Minibinder changes against a DUF1697 domain-containing protein

The binder covered a surface of strands, flanking loops and parts of helices on a DUF1697 domain-containing protein from the Bacteroidota/Chlorobiota group. All structures and binding outcomes here were predicted by computer, and none was measured.

Target sequence: MAYIALLRGINVSGQKIIKMAELKLNFEKWGFKKVKTYIQSGNIIFNATDNDPNQLAVMIAEKILDTYGFDVSVVVKSPSDLAKIIHENPFANDADKETHRVYFTLLAQPPSEGNIQKLSEYDFSPEQYILQGTVIYFYSPKAYGKAKMNNNFFENKLKVAATTRNFKTLNKLIDMTSE

Starting binder, 64 residues in three helices: MTFEERLQEAVDYLRSKGYSEEAVSLYKSLYAEMVEMYGPEITPQGLIVFLEQFMDWYDEQQRQ

The predicted pose of the binder on its target:
């Protein structure tokens, strides 16, 4: 079955540097088939016989730690789950919100209700977010690092690991799984 | 230097090395994604590596 792995925070800080060509070879050595990578932010498409994305995420994180020495959070989704996430974007029908300014923050596990409530106390309008299950849809009208809400903010307030991608990246990854 | 100014430097560099406008557009989208959501983690040295890793990945795709 095809899956998509999303790595959190590699190749951005001058730390946790992973060459995508080497990562592809390592995925193949770990037993995954039809491995493809997309851009340097840590997006990997692969086939596996296991049918539990959460167990795949744990295994991949362990293999990365063993191979690279980095503690990296990993999210694994099926193409159908990722397509559902994109389709359910609550900002899609708002003409005032451009799709390229919508970000998808994928939580590694469900946050507590108490932390969800604490998060709701923040208002950084015109930035807007909507939490649905383990997905945050985030609209950022400003560009280039001016957002007050970001991946670190959501992780810190919700106390769960999170991985963020934009619409263009996620849509491309889905397309690549049918090739 | 601002993230906008650093982006322009990276775009100018890509163009000077003969990368297509398709590559430039992709880098801009990726840059916005990483800066907007991971900005607090980004360092100036990290941005240099970020551009180099993009070029390495992009070049590898052109060979395949």
């Amino acid at each position: 079955m095809a899956y998509i792995a999303l790595l959190r925070g590699i190749n951005v800080s001058g730390q946790k540097i992973i060459k995508m060509a080497e990562l592809k070879l390592n995925f193949e050595k770990w037993g995954f088939k039809k491995v493809k990578t997309y851009i340097q932010s840590g997006n990997i498409i692969f086939n596996a016989t296991d049918n539990d994305p959460n167990q795949l995420a744990v295994m991949i994180a362990e293999k990365i730690l063993d191979t690279y020495g980095f503690d990296v959070s990993v999210v694994v989704k099926s193409p159908s789950d990722l397509a559902k996430i994109i389709h359910e974007n609550p900002f899609a029908n708002d003409a005032d919100k451009e799709t390229h300014r919508v970000y998808f923050t994928l939580l590694a596990q469900p946050p507590s209700e108490g932390n969800i409530q604490k998060l709701s106390e923040y208002d950084f309008s015109p930035e807007q977010y909507i939490l649905q299950g383990t997905v945050i849809y985030f609209y950022s009208p400003k560009a280039y690092g001016k957002a007050k809400m970001n991946n670190n903010f959501f992780e810190n307030k919700l106390k769960v690991a999170a991985t963020t991608r934009n619409f263009k990246t996620l849509n491309k990854l889905i397309d690549m799984t049918s090739e | 230097m601002t993230f906008e100014e650093r982006l322009q430097e990276a775009v100018d560099y890509l163009r000077s090395k003969g990368y297509s406008e398709e590559a430039v557009s992709l880098y801009k989208s990726l840059y916005a994604e990483m800066v907007e959501m991971y900005g607090p983690e980004i360092t100036p040295q990290g941005l240099i590596v970020f551009l180099e890793q993009f070029m390495d990945w992009y070049d590898e795709q052109q060979r395949q």

Each candidate was built on and compared with the baseline, the best design up to that point.

1. Phe3Val/Leu7Met changed binder helix 1, where both old residues lay against the target's Tyr144 and Phe3 also met Gly145. Predicted binding stayed put, and the baseline was kept. Val3 still reached Tyr144 while Met7 only grazed it, suggesting some tolerance at this edge.

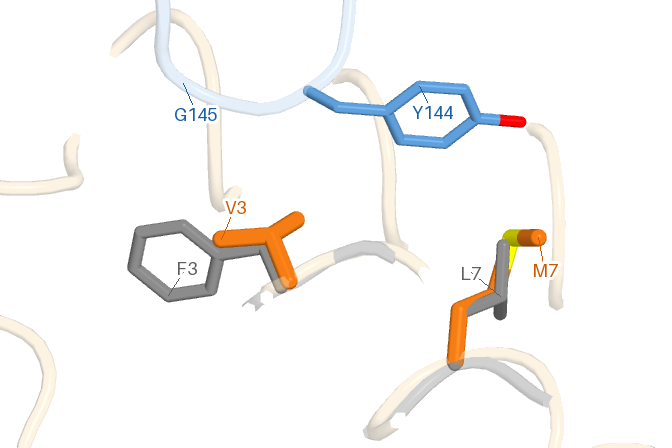
Phe3Val/Leu7Met beside target Tyr144 and Gly145, with old side chains gray, new ones orange and target residues blue. In every panel, a dashed line is a polar contact in that particular model; the discussion ignores those that don't recur across predictions.

2. Tyr31Lys/Met37Leu altered helix 2. Tyr31 had touched the target's Tyr144, and Met37 had filled a pocket of Tyr103, Phe138, Asn150, Asn151 and Thr164. With this pair, predicted affinity fell. Lys31 found no steady partner, and Leu37 kept only Tyr103, Thr164 and a backbone hydrogen bond to Asn151. Lost aromatic contact and a less filled pocket may both have mattered.

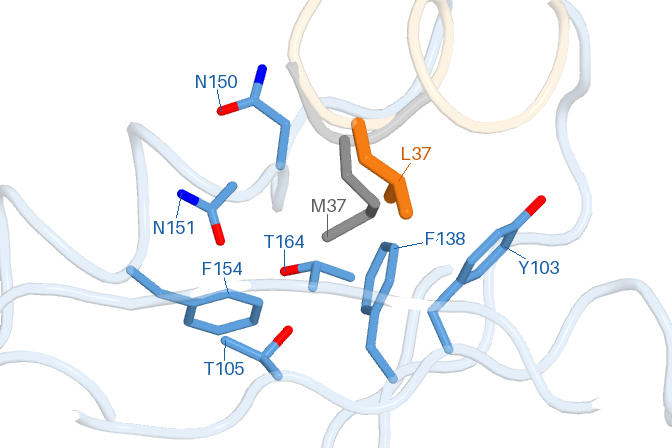
Met37Leu among target Tyr103, Phe138, Asn150, Asn151 and Thr164.

3. Phe3Ile/Gln53Met replaced the helix 1 ring beside target Tyr144 and Gly145, and a helix 3 amide beside Asn11 and Gln40. This variant was modelled as a worse binder than the baseline. Ile3 lost steady contact, while Met53 kept both neighbors and added Lys19. Methionine may have suited these polar surroundings poorly, though neither change was tested alone.

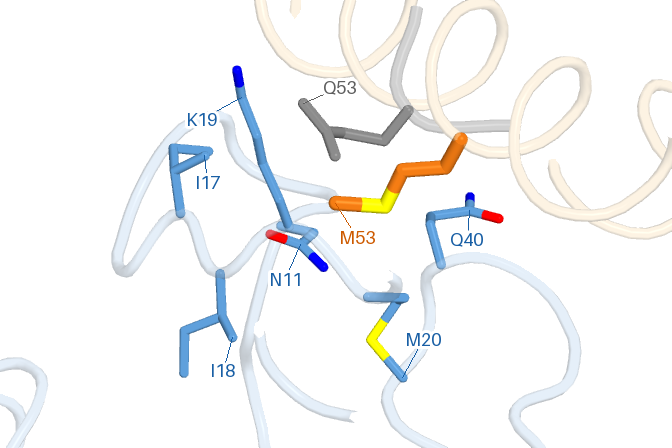
Gln53Met near target Asn11, Lys19 and Gln40.

4. Tyr31Thr/Glu33Asp removed the ring against target Tyr144 and shortened a helix 2 acid that had lain along Arg165 and hydrogen-bonded to Thr169 and the Asn166 backbone. Afterward, the binder was expected to bind more loosely. It settled differently, with Thr31 out of contact and Asp33 in a salt bridge to Lys168. Aspartate was probably too short for glutamate's hydrogen bonds.

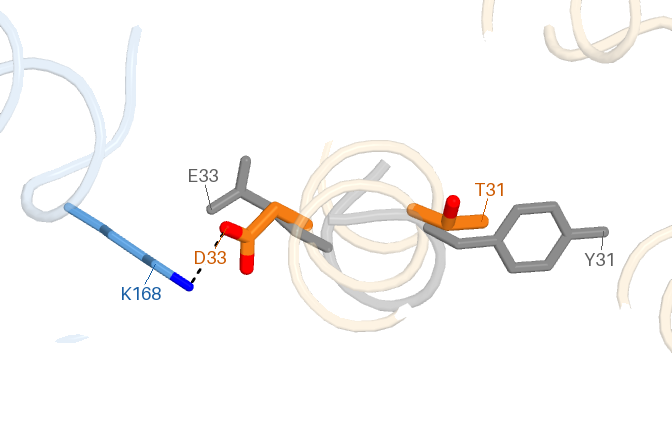
Glu33Asp/Tyr31Thr with target Lys168, the old binder laid onto the new pose.

5. Glu4Val/Glu33Leu made two binder acids hydrophobic. Glu4 had touched target Tyr144 and paired with Lys146, and Glu33 had bonded to Asn166 and Thr169. The swap left a far weaker predicted binder. It could not be placed reliably, so its contacts were unknown; losing two polar anchors together was a plausible cause.

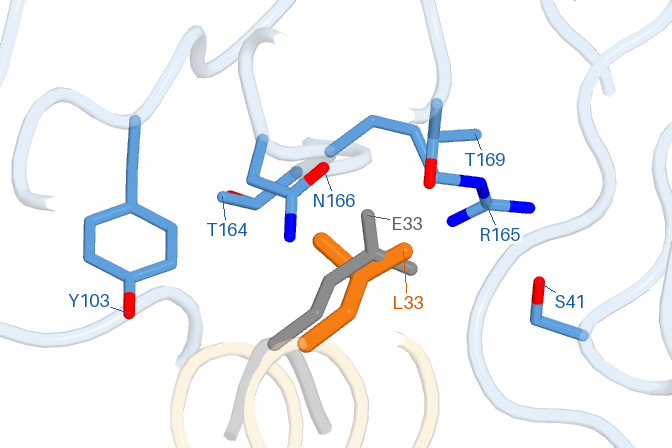
Glu33Leu near target Arg165, Asn166 and Thr169, the variant laid onto the earlier design's pose.

6. Tyr31Trp/Tyr38Ala changed two tyrosines of binder helix 2, the first against target Tyr144 and the second against Arg8, Asn151 and Thr164, whose backbone it hydrogen-bonded. Introducing the pair lowered predicted affinity. The binder moved, Ala38 reached only Val12, and Trp31 had no lasting contact. Alanine likely left a gap, and a larger ring did not stand in for Tyr31.

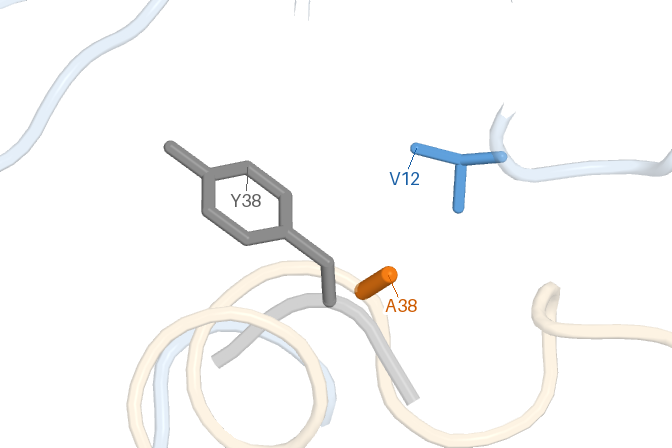
Tyr38Ala with target Val12, the old binder laid onto the new pose.

7. Glu33Gln/Trp57His neutralized the acid bonded to target Asn166 and Thr169, and shrank a helix 3 ring that had bonded to Thr37 and covered the target's Tyr38 and Ile39. Computed binding went down sharply. The binder shifted, both new residues merely brushed the target, and helix 1 lost contacts with Tyr144. Weakening two separate attachment points probably unseated it.

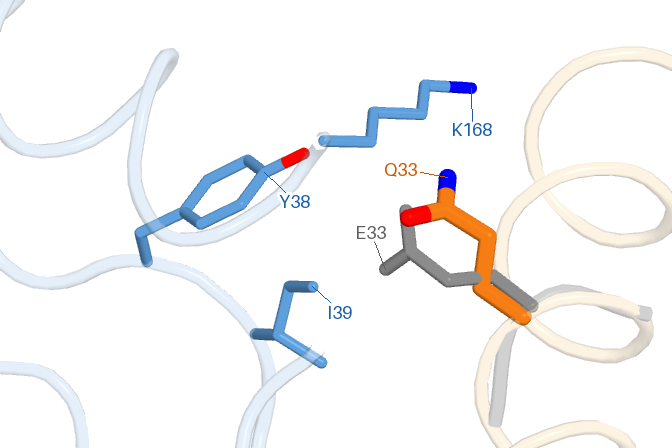
Glu33Gln near target Tyr38, Ile39 and Lys168, the old binder laid onto the new pose.

8. Val35Ile/Gln61Met changed a helix 2 residue resting on target Tyr144 and a helix 3 residue only just reaching Thr37. Predicted affinity stayed where it was, as did the baseline. Both new residues repeated the old contacts, so the extra hydrophobic bulk apparently added little.

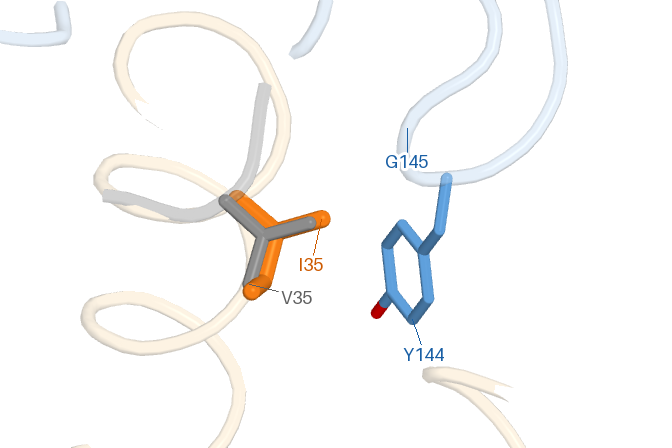
Val35Ile beside target Tyr144 and Gly145.

9. Met37Asp/Gln53Asn put an acid in place of the methionine in the target's Tyr103 and Phe138 pocket, and shortened the amide beside Asn11 and Gln40. The variant was predicted to bind far worse than the baseline. In a shifted complex, Asp37 bonded to Tyr103, Asn166 and Gly145, and Asn53 to the Met20 backbone. These bonds probably could not repay the lost hydrophobic filling.

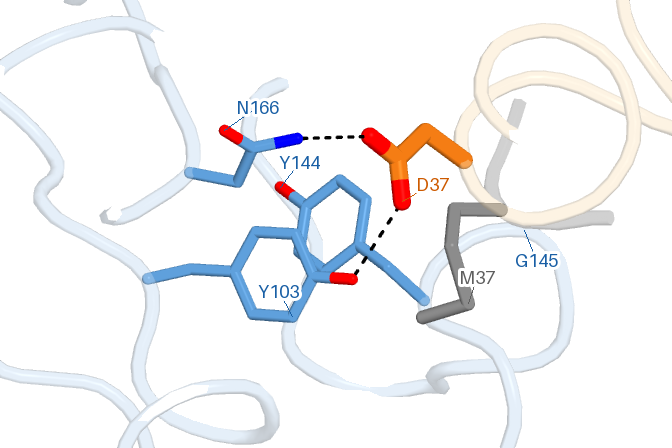
Met37Asp near target Tyr103, Gly145 and Asn166, the old binder laid onto the new pose.

10. Ala32Asp/Glu36Phe changed neighboring turns of helix 2. Ala32 had hardly reached target Tyr103, while Glu36 had touched Tyr103 and Ala143 and bonded to Ser140 and the backbone of Tyr144 and Gly145. After this, the binder was expected to bind tighter, and it became the baseline. Phe36 took over the pocket of Tyr103, Phe138, Asn150, Asn151 and Thr164 from Met37, which moved toward Arg8 and Thr163. Asp32 bonded to Tyr103 and the Tyr144 backbone and paired with Arg101. The changes likely cooperated, the ring filling an aromatic pocket while the new acid assumed the old one's role.

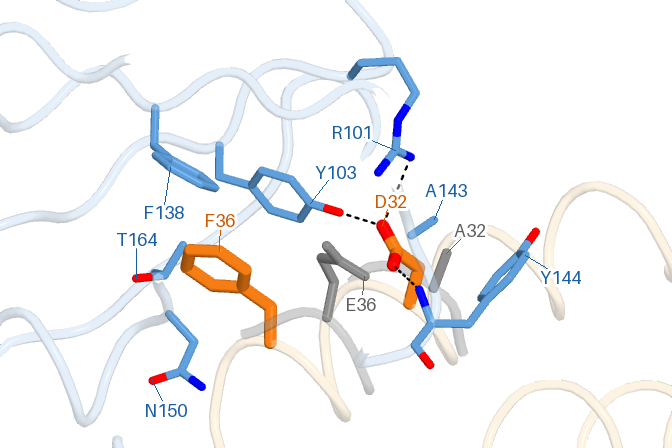
Glu36Phe/Ala32Asp among target Arg101, Tyr103, Phe138, Tyr144 and Thr164.

11. Met34Phe/Val49Asp replaced residues in helices 2 and 3 that had no steady target contact in the new baseline. Swapping them in gave a stronger predicted binder, and both were carried forward. Phe34 reached target Val12, restoring a contact lost in the previous step, while Asp49 only skimmed Gly14. The hydrophobic contact was the more obvious explanation, but its share was not isolated.

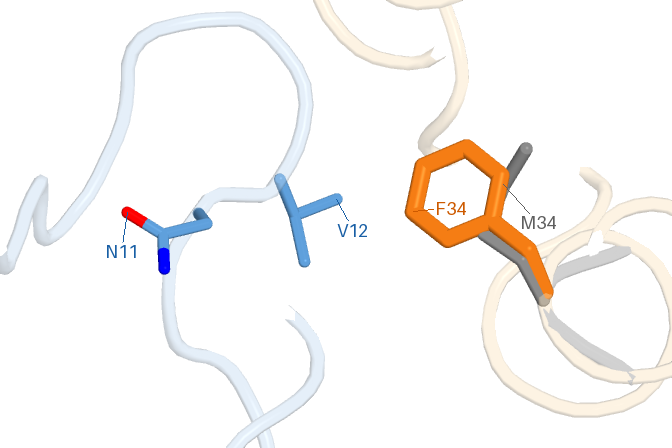
Met34Phe beside target Asn11 and Val12.

12. Phe34Ile/Phe54Gln removed the binder ring on target Val12 and a helix 3 ring that grazed Gln40. Introducing them greatly lowered predicted affinity. Gln54 met Ile39 and bonded to the Gln40 backbone, but Ile34 lost Val12, and the binder's salt bridges to Lys146 and Arg101 disappeared. The rings may also have helped hold the binder's helices in position.

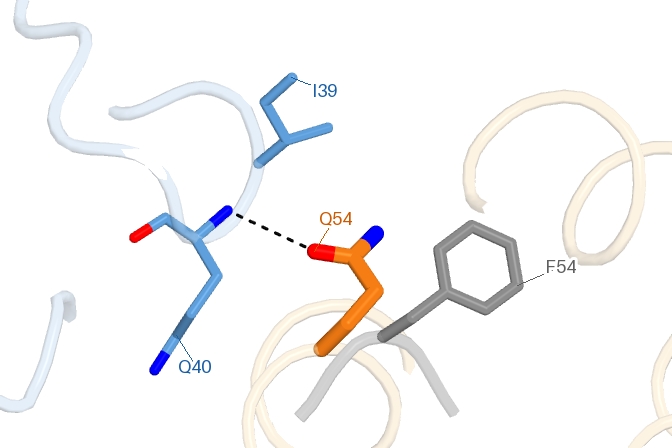
Phe54Gln beside target Ile39 and Gln40.

13. Ile42Gly/Phe50Tyr changed a binder loop residue that brushed target Ser13 and a helix 3 residue that lay against Gln40 and bonded to it through the backbone. Modelled binding went down. Both positions kept their contacts, leaving the result largely unexplained. Glycine may have loosened the loop, since neighboring Thr43 no longer rested against Ser13.

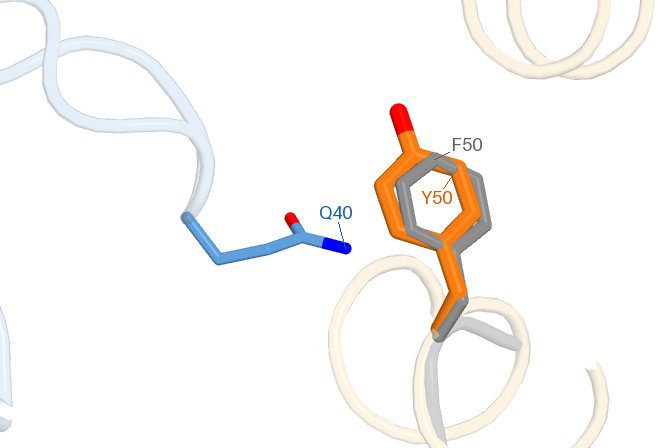
Phe50Tyr beside target Gln40.

14. Glu33Met/Phe54Tyr replaced the acid bonded to target Asn166 and Thr169, and added a hydroxyl to the ring near Gln40. With these changes, predicted affinity fell steeply. No dependable placement emerged. Methionine could not make the acid's hydrogen bonds, but the hydroxyl might equally have disturbed the binder's own packing.

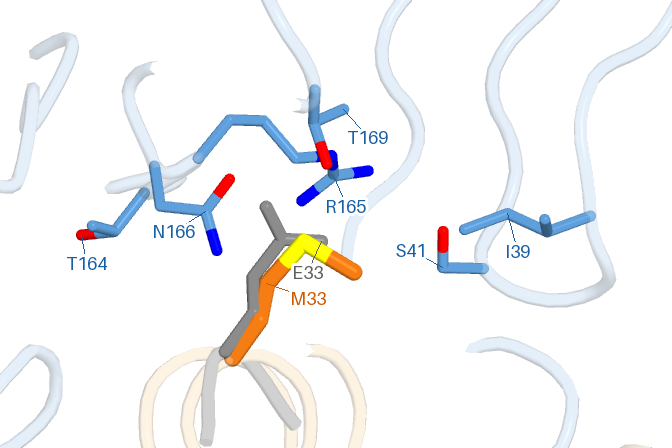
Glu33Met near target Arg165, Asn166 and Thr169, the variant laid onto the earlier design's pose.

15. Ser29Glu/Glu33Val changed two helix 2 residues that both hydrogen-bonded to target Asn166, with Glu33 also bonding to Thr169. This variant was predicted to be about as good a binder as the baseline, which was retained. Val33 stayed against Arg165 and Asn166, while Glu29 bonded to Asn166 and formed a salt bridge with Lys168. Glu33 was therefore replaceable, perhaps because an acid one turn away compensated.

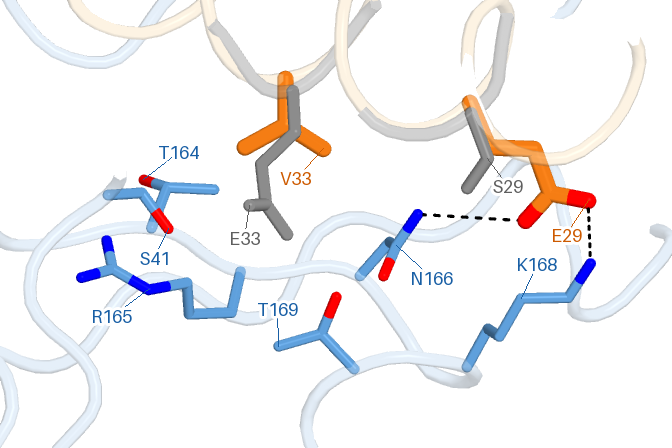
Glu33Val/Ser29Glu near target Arg165, Asn166, Lys168 and Thr169.

16. Ser29Ala/Phe36Asn removed the binder hydroxyl bonded to target Asn166 and the ring in the Tyr103 and Phe138 pocket. Afterward, the binder was expected to bind much more loosely. Ala29 kept a backbone bond to Asn166 and touched Lys168, while Asn36 bonded to Tyr103 and Gly145 but left the rest of the pocket. As in candidate 9, a small polar residue seemed a poor substitute there, though the lost hydroxyl may have contributed.

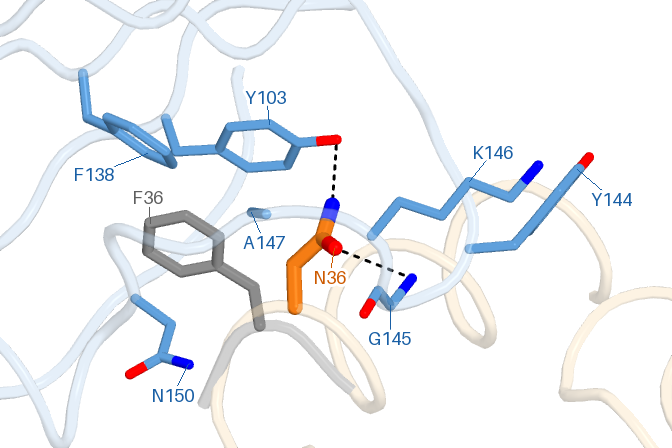
Phe36Asn near target Tyr103, Phe138 and Gly145.

The best design was candidate 11, carrying Ala32Asp/Met34Phe/Glu36Phe/Val49Asp. It was predicted to bind far better than the start, with a confidently modelled interface.

Final binder: MTFEERLQEAVDYLRSKGYSEEAVSLYKSLYDEFVFMYGPEITPQGLIDFLEQFMDWYDEQQRQ

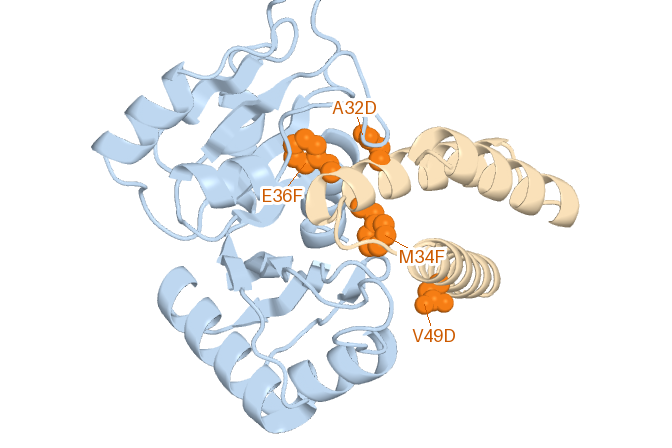
The final complex, with the target pale blue, the binder pale orange and side chains that differ from the start as orange spheres.

The predictions favored an interface carried by binder helix 2, although all changes were tested in pairs. They called for a large hydrophobic side chain, here Phe36, in the target's Tyr103 and Phe138 pocket, and an acid, Asp32, by Arg101 and the Tyr144 backbone. They also favored binder Phe34 against Val12, Tyr31 against Tyr144, and a glutamate bonding to Asn166, from position 33 or alternatively 29. Around this center, binder Glu4 paired with Lys146, Tyr38 bonded to Gly9, Phe50 met Gln40, and Trp57 covered the target's Tyr38 and Ile39.

The predictions argued against small polar residues in the pocket, replacing Glu33 without a nearby glutamate, and swapping out binder Tyr31, Tyr38, Phe54 or Trp57. New hydrogen bonds generally did not make up for lost hydrophobic contact.